Mutating a minibinder against an Actinoplanes nitroreductase

The target was a nitroreductase from Actinoplanes: MNLVQATTPTVVKLAGRRWSPWAVVHHRGRKTGRDLAVPVVVMATPTEFVINLPWGPTTNWVRNVQAAGACTITWKGADHRATAPRILSEAEARPYYSRLSWTIARRFFPADAWLLLHRTP

The starting minibinder had this sequence: SEDEEEEEEKLFKAIVRALEELLKKKGFEIDKEVASKVKQAAMAIINLIDESGGKLDPDDVKELLKKIVKSIIEEDQ

Backbone model:
Amino acid sequence: MNLVQATTPTVVKLAGRRWSPWAVVHHRGRKTGRDLAVPVVVMATPTEFVINLPWGPTTNWVRNVQAAGACTITWKGADHRATAPRILSEAEARPYYSRLSWTIARRFFPADAWLLLHRTP
Amino acid sequence: SEDEEEEEEKLFKAIVRALEELLKKKGFEIDKEVASKVKQAAMAIINLIDESGGKLDPDDVKELLKKIVKSIIEEDQ
């Protein structure tokens, strides 16, 4: 589920906190230049974030991140610089998921695309 | 296997049910928009279970469910 259309200030306030399961993607509007925020669920490795895109890669926040080539992700109480956005196919995304998380994602959050970001200190 | 997939799906549905029951106890109706938020929150809890290697403290899960429910209720106001 892409949370962009469903987000409010309250959900954004909870996302990214140390105890929270949500992350916040901070992105900038291509046309307005305004700083924007969307809560997402990330799959994380030490060097990567992967985000499923049930609404596809053409939503505003995804396009903003791709145009900028980078964003800040607030996750687990810290800000992470995230770079080199790339859209992944299902086969490319699969290894980032455990069996449990993949079963749930495939069944309840079908998507044809994922966003990969590299995280840097 | 199909049996393992069924158990995994049951876990997800149980988390969804737990969130919905907490909302209902607060007198909150589950419309389409709220159901979508509940579904996303349940996926996030699944990810936390994965990160813990399946050993997430039940008391921490309960507190997280309560915080999520509060957030959904406050958002509707």
């Amino acid at each position: 589920m892409n949370l962009v259309q469903a987000t409010t200030p309250t959900v954004v306030k909870l996302a990214g906190r140390r105890w929270s399961p949500w992350a916040v993607v901070h992105h900038r509007g291509r046309k307005t230049g305004r700083d924007l925020a969307v809560p997402v669920v990330v799959m994380a490795t030490p060097t990567e974030f992967v985000i499923n895109l049930p609404w596809g890669p053409t939503t505003n926040w995804v396009r903003n991140v791709q145009a900028a080539g980078a964003c800040t992700i607030t996750w687990k109480g810290a800000d992470h610089r995230a770079t080199a956005p790339r859209i992944l196919s299902e086969a490319e995304a699969r290894p980032y998921y455990s069996r449990l998380s993949w079963t749930i994602a495939r069944r309840f959050f079908p998507a044809d695309a994922w966003l990969l970001l590299h995280r840097t200190p | 296997s199909e049996d393992e997939e069924e158990e995994e799906e049951k876990l997800f549905k149980a988390i969804v049910r737990a969130l919905e029951e907490l909302l209902k106890k607060k007198g909150f109706e589950i419309d389409k928009e709220v159901a979508s938020k509940v579904k996303q929150a349940a996926m996030a809890i699944i990810n936390l279970i994965d990160e813990s290697g399946g050993k997430l403290d039940p008391d921490d899960v309960k507190e997280l469910l309560k915080k999520i429910v509060k957030s959904i209720i406050e958002e509707d106001q």

All structures and binding effects described here were predicted by computation, and none was measured.

The first variant carried Ser36Gln, in the binder's second helix, and was about level with the starting design by the score. Serine had only grazed the target's Met1, and the longer glutamine grazed target Trp55 instead. One marginal contact had replaced another, and the starting design remained the running best.

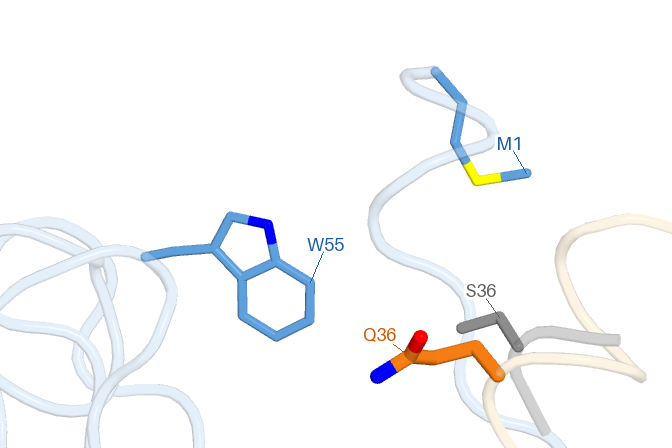
Ser36Gln with target Met1 and Trp55, showing the old side chain in gray, the new one in orange and the target's residues in blue. Here and below, any dashes link polar atoms that lie close in one sampled model; the text goes by what most predictions agree on, which may be fewer bonds.

Glu8Arg + Ile68Thr was far inferior by the score. In the first helix, Glu8 had rested against target Arg99, Leu100 and Thr103, forming a salt bridge to the arginine and a hydrogen bond to the threonine. Ile68, in the third helix, had only brushed target Trp22. The variant could not be placed reliably on the target. Putting a positive charge beside Arg99 was a plausible cause, though the two mutations were not tested separately.

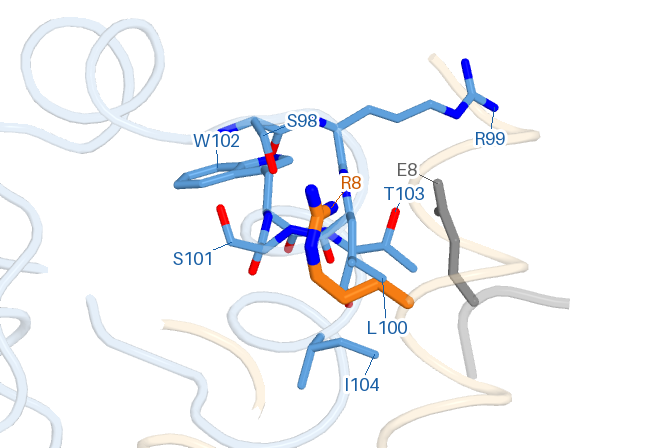
Glu8Arg, laid onto the earlier design's pose, with target residues including Arg99, Leu100 and Thr103.

By the score, Glu9Asp + Glu51Asp was also far inferior to the running best. Glu9 in the first helix had lain against target Arg107 and Phe108, while Glu51 in the second had formed a salt bridge with target Lys76. Aspartate keeps the charge but is one carbon shorter and less favorable in a helix. Either difference could have mattered, but the prediction gave no dependable complex to inspect.

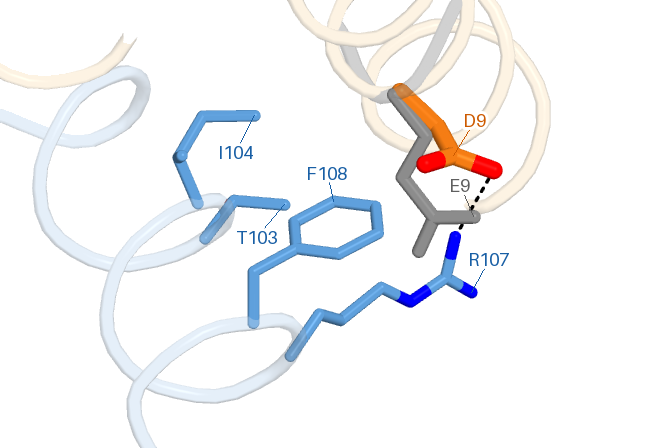
Glu9Asp with target Thr103, Ile104, Arg107 and Phe108.

Glu9Lys + Ile46Leu + Lys67Met, one mutation in each helix, proved far inferior by the score. The first put a positive charge near target Arg107. The second reshaped a side chain that had fitted against target Leu100, Ser101 and Ile104, and the third removed the charge from a residue lying on target Trp19. The binder's placement became uncertain, and the loss could not be assigned to any one change.

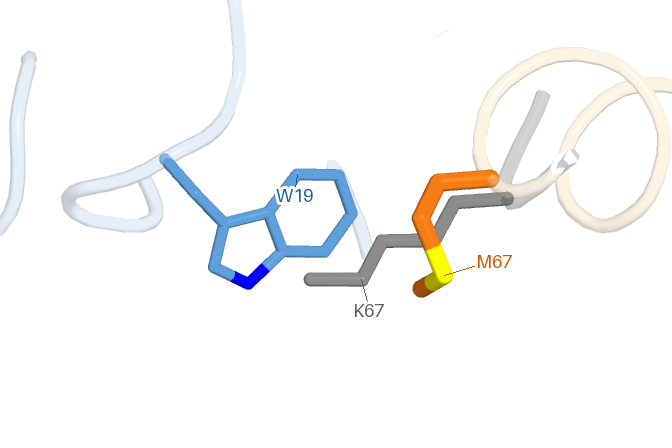
Lys67Met beside target Trp19, with the variant laid onto the earlier design's pose.

The single mutation Asn47Trp, in the second helix, gave a variant far inferior by the score. Asparagine had sat just within reach of target Val41, Val42, Met43 and Ser101. With tryptophan, no convincing binding arrangement emerged. The likely explanation was crowding, since light contact with several neighbors need not leave room for a large double ring.

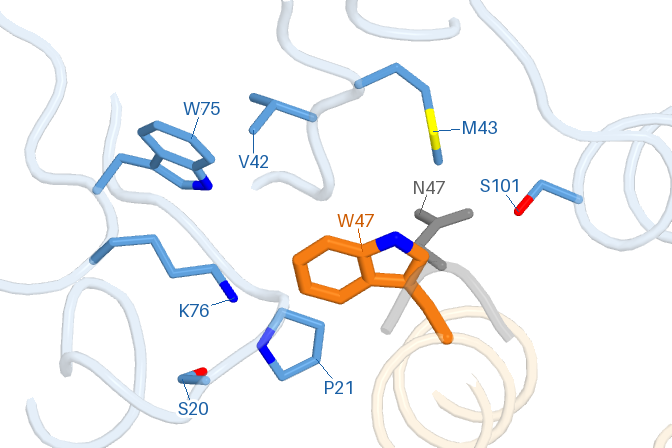
Asn47Trp among target residues including Pro21, Val42, Met43 and Ser101.

Glu9Val was superior by the score and became the running best. Glutamate had leaned on target Arg107 and Phe108 without forming a salt bridge, and valine kept only the Phe108 contact. A compact nonpolar side chain probably suited the aromatic ring better than a carboxylate, which is costly to shield from water. Here the gain could be credited to a single mutation.

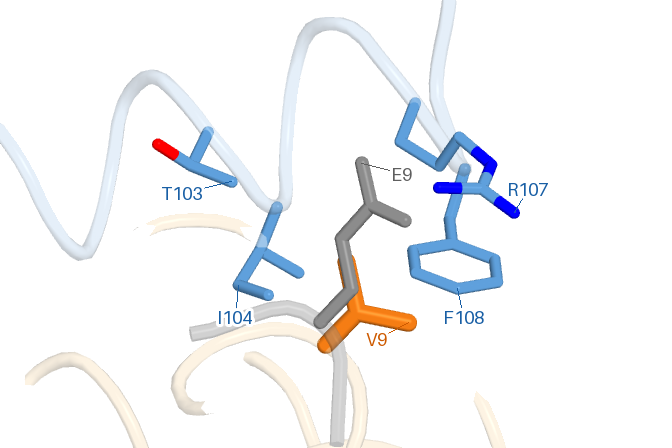
Glu9Val with target Thr103, Ile104, Arg107 and Phe108.

Built on the Val9 design, Phe12Met + Ser36Glu + Leu48Tyr was inferior by the score. Phe12, in the first helix, had nestled against target Ile104, Phe108 and Phe109, and methionine no longer reached Phe109. In the second helix, Glu36 gained contact with target Trp55, while Tyr48, like the leucine before it, found no lasting partner. Elsewhere, binder Glu75 met target Thr8 and binder Leu64 left target Trp19. Losing a ring from the aromatic cluster was a reasonable suspect, though an unproven one.

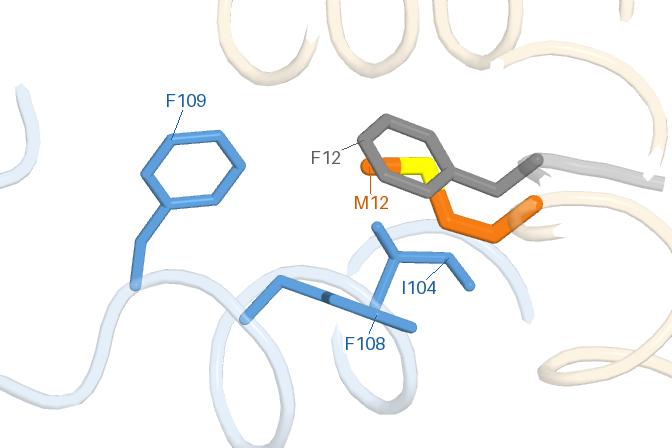
Phe12Met with target Ile104, Phe108 and Phe109.

The score also rated Glu51Lys + Ile72Met inferior. Reversing the charge at position 51 removed the salt bridge to target Lys76 and left only a faint touch on the target's Ala44. Met72, in the third helix, scarcely reached target Trp22. Binder Ser1 also lost its backbone hydrogen bond to target Arg99, and binder Ile46 lost contact with target Ile104. A lysine near another lysine may have been unfavorable beyond the missing bridge itself.

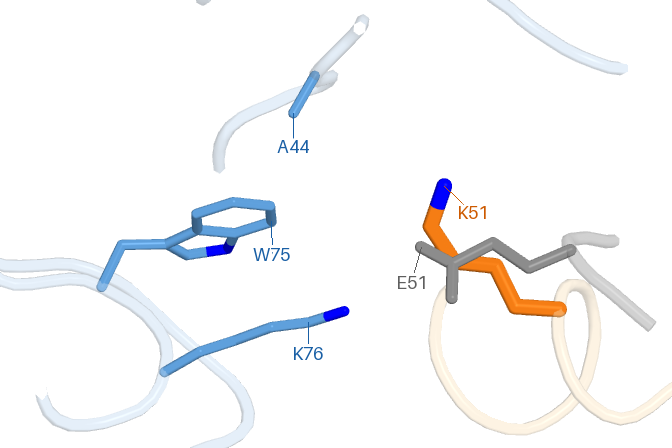
Glu51Lys with target Ala44, Trp75 and Lys76.

Glu4Asp + Ala41Glu came out inferior by the score. In the first helix, Glu4 had lain along target Arg99 and formed a salt bridge with it, whereas the shorter aspartate held no stable contact. Nearby, the hydrogen bonds from binder Ser1 to target Arg99 and from binder Glu8 to target Thr103 disappeared. In the second helix, Glu41 still met target Trp22, but brought a charge to a ring that had faced a methyl group. Either mutation could have contributed.

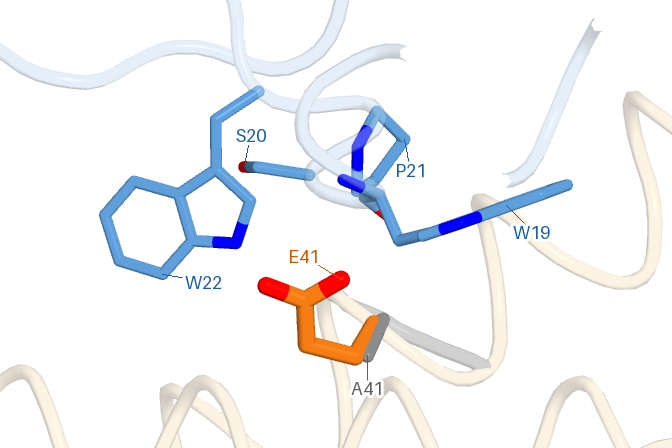
Ala41Glu with target Trp19, Ser20, Pro21 and Trp22, the old binder laid onto the new pose.

Lys67Gln + Ile68Met + Ile72Phe, all in the third helix, made a variant inferior by the score. In the running best, both Lys67 and Ile68 had rested on target Trp19. Gln67 only skimmed that ring, Met68 lay against target Trp22 instead, and Phe72 made no persistent contact. Poorer coverage of Trp19 may have explained the loss, with the added phenylalanine offering nothing visible in return.

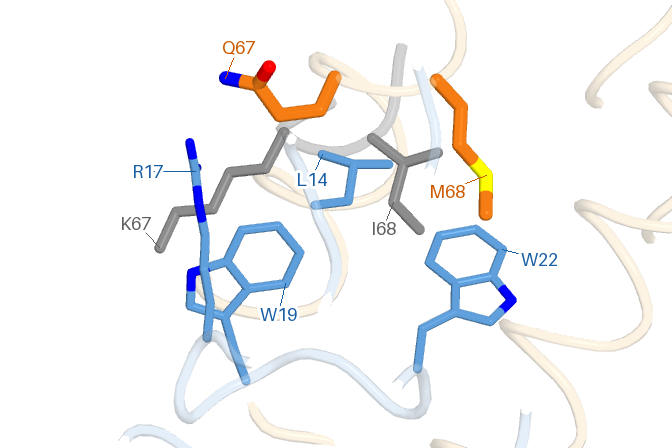
Lys67Gln + Ile68Met with target Leu14, Arg17, Trp19 and Trp22.

Glu8Phe + Ile45Val + Glu51Thr roughly tied with the running best by the score and was not kept. Phe8 covered target Arg99, Leu100 and Thr103 but gave up glutamate's salt bridge and hydrogen bond. Thr51 lost the bridge to target Lys76, and position 45, in the second helix, stayed out of contact. Other contacts came and went, with binder Lys37 and Gln40 reaching target Leu3. Apparently neither lost bridge was indispensable, perhaps because new packing compensated.

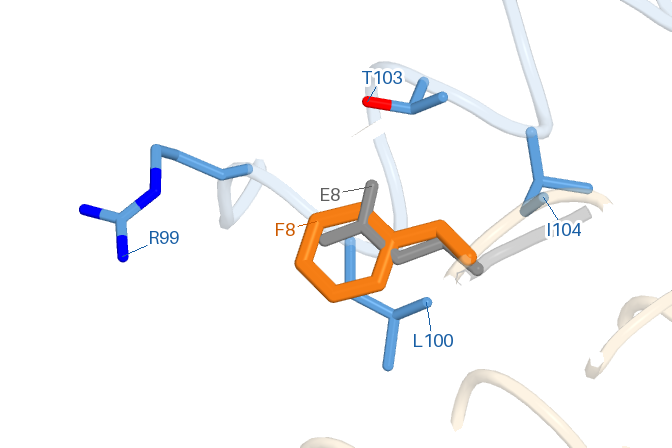
Glu8Phe with target Arg99, Leu100, Thr103 and Ile104.

With Glu8Asp + Lys37Arg, the design was superior by the score, and both mutations joined Val9 in the running best. Asp8 kept the salt bridge to target Arg99 and the packing against Leu100 and Thr103, though not the hydrogen bond to Thr103. Arg37, in the second helix, made a glancing contact with target Trp22, where lysine had made none. Binder Ser1 lost its hydrogen bond to Arg99. These contacts did not readily explain the gain.

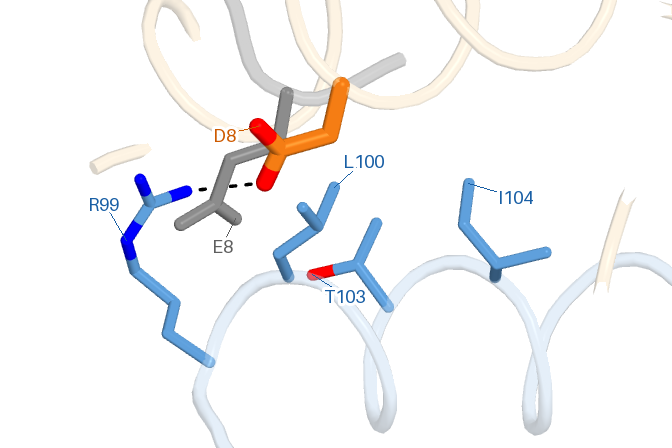
Glu8Asp with target Arg99, Leu100, Thr103 and Ile104.

Ser36Gln + Met43Phe + Asp76Phe was superior by the score, and all three were carried forward. The binder's Met43, in the second helix, had sat among target Val41, Ser101, Ile104 and Phe109. Phenylalanine kept those neighbors and added Ala105, suggesting that a broad, rigid ring filled this mostly nonpolar site more completely. Gln36 just brushed target Phe109, Phe76 near the chain's end had no regular partner, and binder Val9 picked up target Arg107. Phe43 was the likeliest contributor, although no variant isolated it.

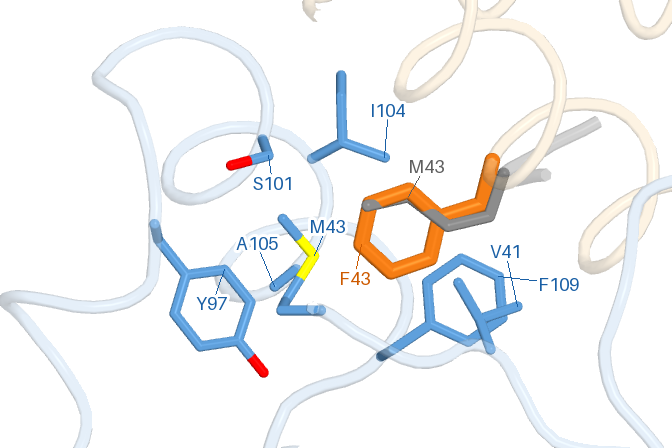
Binder Met43Phe among target residues including Val41, Ser101, Ile104, Ala105 and Phe109.

Against that design, Lys13Arg + Ile46Lys was far inferior by the score. Lys13, in the first helix, had lain on target Phe108, and Ile46 had pressed against target Leu100 and Ile104. The variant had no trustworthy modelled position. Arginine preserved the charge at position 13, whereas lysine at 46 brought a new charge to two greasy side chains, making it the more probable source of trouble.

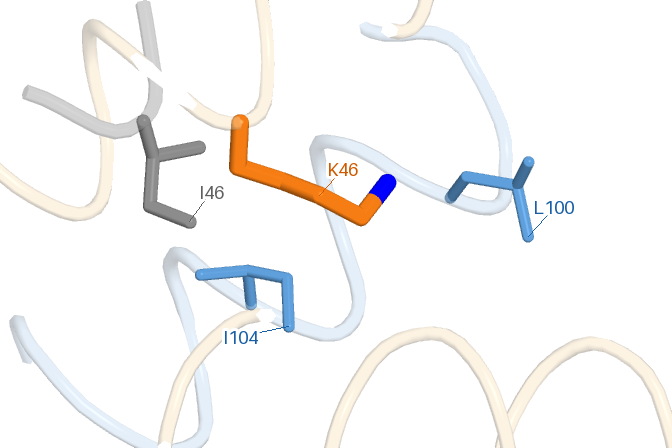
Ile46Lys with target Leu100 and Ile104.

The score judged Leu22Arg + Ile68Phe superior, and the pair entered the running best. Position 22, in the binder's first helix, had no consistent target contact before or after. Phe68 lay against target Pro21 and Trp22, just as isoleucine had, but an aromatic face may have matched those two rings better. Neighbors adjusted too: binder Gln40 traded target Val41 for Trp22, binder Lys67 replaced Ala44 against target Pro21, and binder Phe43 reached the target's Met43. Each mutation's share remained unknown.

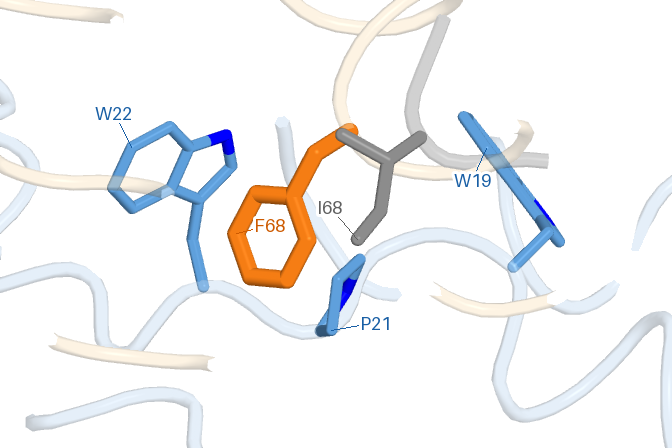
Ile68Phe with target Trp19, Pro21 and Trp22.

Asp3Pro + Ala41Phe turned out far inferior by the score. Alanine had fitted against target Trp22, but phenylalanine met target Val11 instead, and the binder shifted. Despite some new contacts, binder Val9, Lys13 and Arg37 parted from target Arg107, Phe108 and Trp22, respectively. The ring was probably too large for the space alanine had occupied. Position 3 stayed off the target, although proline could have disturbed the start of the first helix.

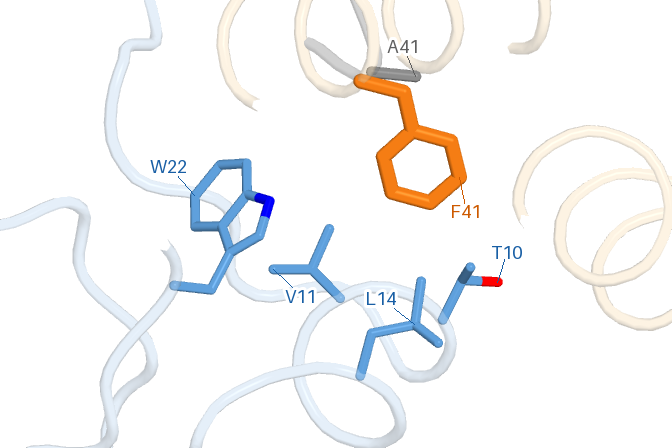
Ala41Phe with target Thr10, Val11, Leu14 and Trp22, the old binder laid onto the new pose.

By the score, Glu4Trp + Val9Met was far inferior. Tryptophan could not reproduce the salt bridge from Glu4 to target Arg99, and methionine put a longer, more flexible chain where valine had fitted against target Arg107 and Phe108. The prediction did not settle on a reliable complex, so the lost charge pairing and the added bulk both remained possible causes.

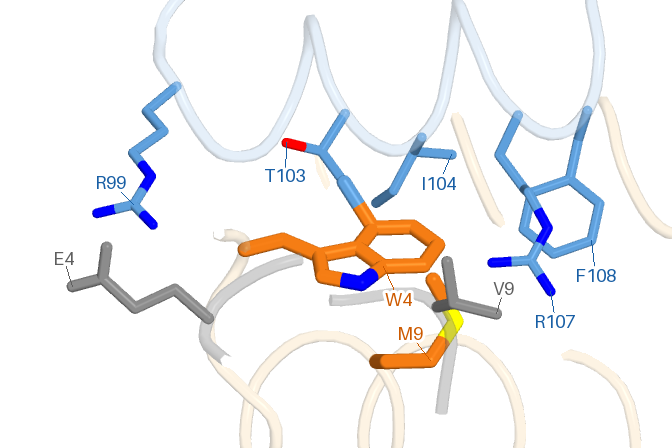
Glu4Trp + Val9Met with target Arg99, Thr103, Ile104, Arg107 and Phe108.

Arg37Ile + Ala42Gly + Ala44Arg, all in the second helix, was inferior by the score. Ile37 kept arginine's contact with target Trp22 but exchanged Pro39 for Thr10. Where Ala44 had only grazed target Val41, Arg44 leaned on target Pro21 and brought its positive charge close to target Lys76. Position 42 stayed out of contact, though glycine tends to loosen helices. The binder shifted, its third helix gaining target Trp19 while its first lost contacts with target Arg107 and Phe108. Repulsion, bulk and flexibility may all have played a part.

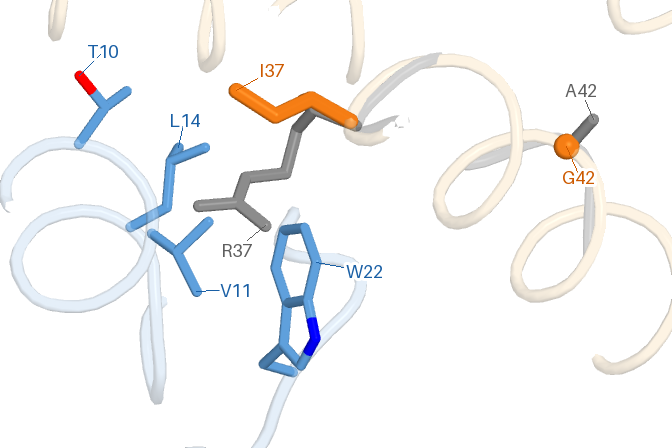
Arg37Ile + Ala42Gly with target Thr10, Val11, Leu14 and Trp22, the old binder laid onto the new pose.

The best design overall carried Glu8Asp + Glu9Val + Leu22Arg + Ser36Gln + Lys37Arg + Met43Phe + Ile68Phe + Asp76Phe. It was far superior to the start by the score, and its interface was predicted with confidence.

Its sequence was: SEDEEEEDVKLFKAIVRALEERLKKKGFEIDKEVAQRVKQAAFAIINLIDESGGKLDPDDVKELLKKFVKSIIEEFQ

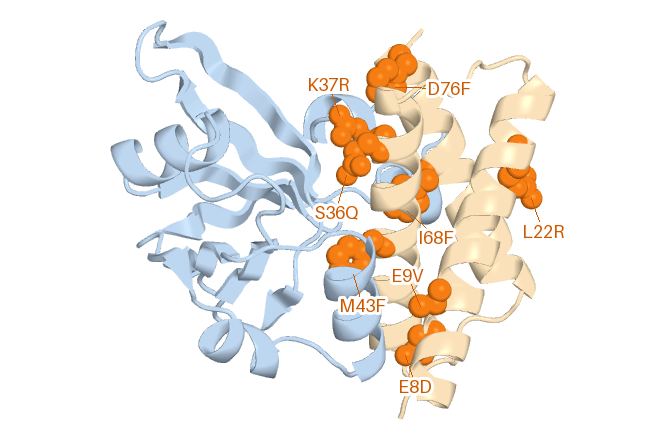
The whole final complex, with the target in pale blue, the binder in pale orange and the side chains that differ from the start as orange spheres.

The predictions favored a binder that covered the target's nonpolar patch of Leu100, Ile104, Phe108 and Phe109 with aromatic rings at positions 12 and 43, isoleucine at 46 and a compact valine at 9. A second patch, around target Pro21 and Trp22, was well served by binder Phe68 and a small Ala41, supported by Arg37, Gln40 and Lys67. Acidic side chains suited the edges, with binder Glu4 and Asp8 facing target Arg99, Glu5 and Glu6 facing target Arg107, and Glu51 facing target Lys76, although the bridges from 8 and 51 appeared replaceable. Binder Asn47 and Asp50 added hydrogen bonds to the target's Val42 backbone and Ser98, respectively.

The predictions most directly disfavored tryptophan at binder position 47. With less certainty, because those mutations came in groups, they also argued against positive charges at 8, 9, 44, 46 and 51, bulk or charge at 41, and giving up Glu4 or the ring of Phe12.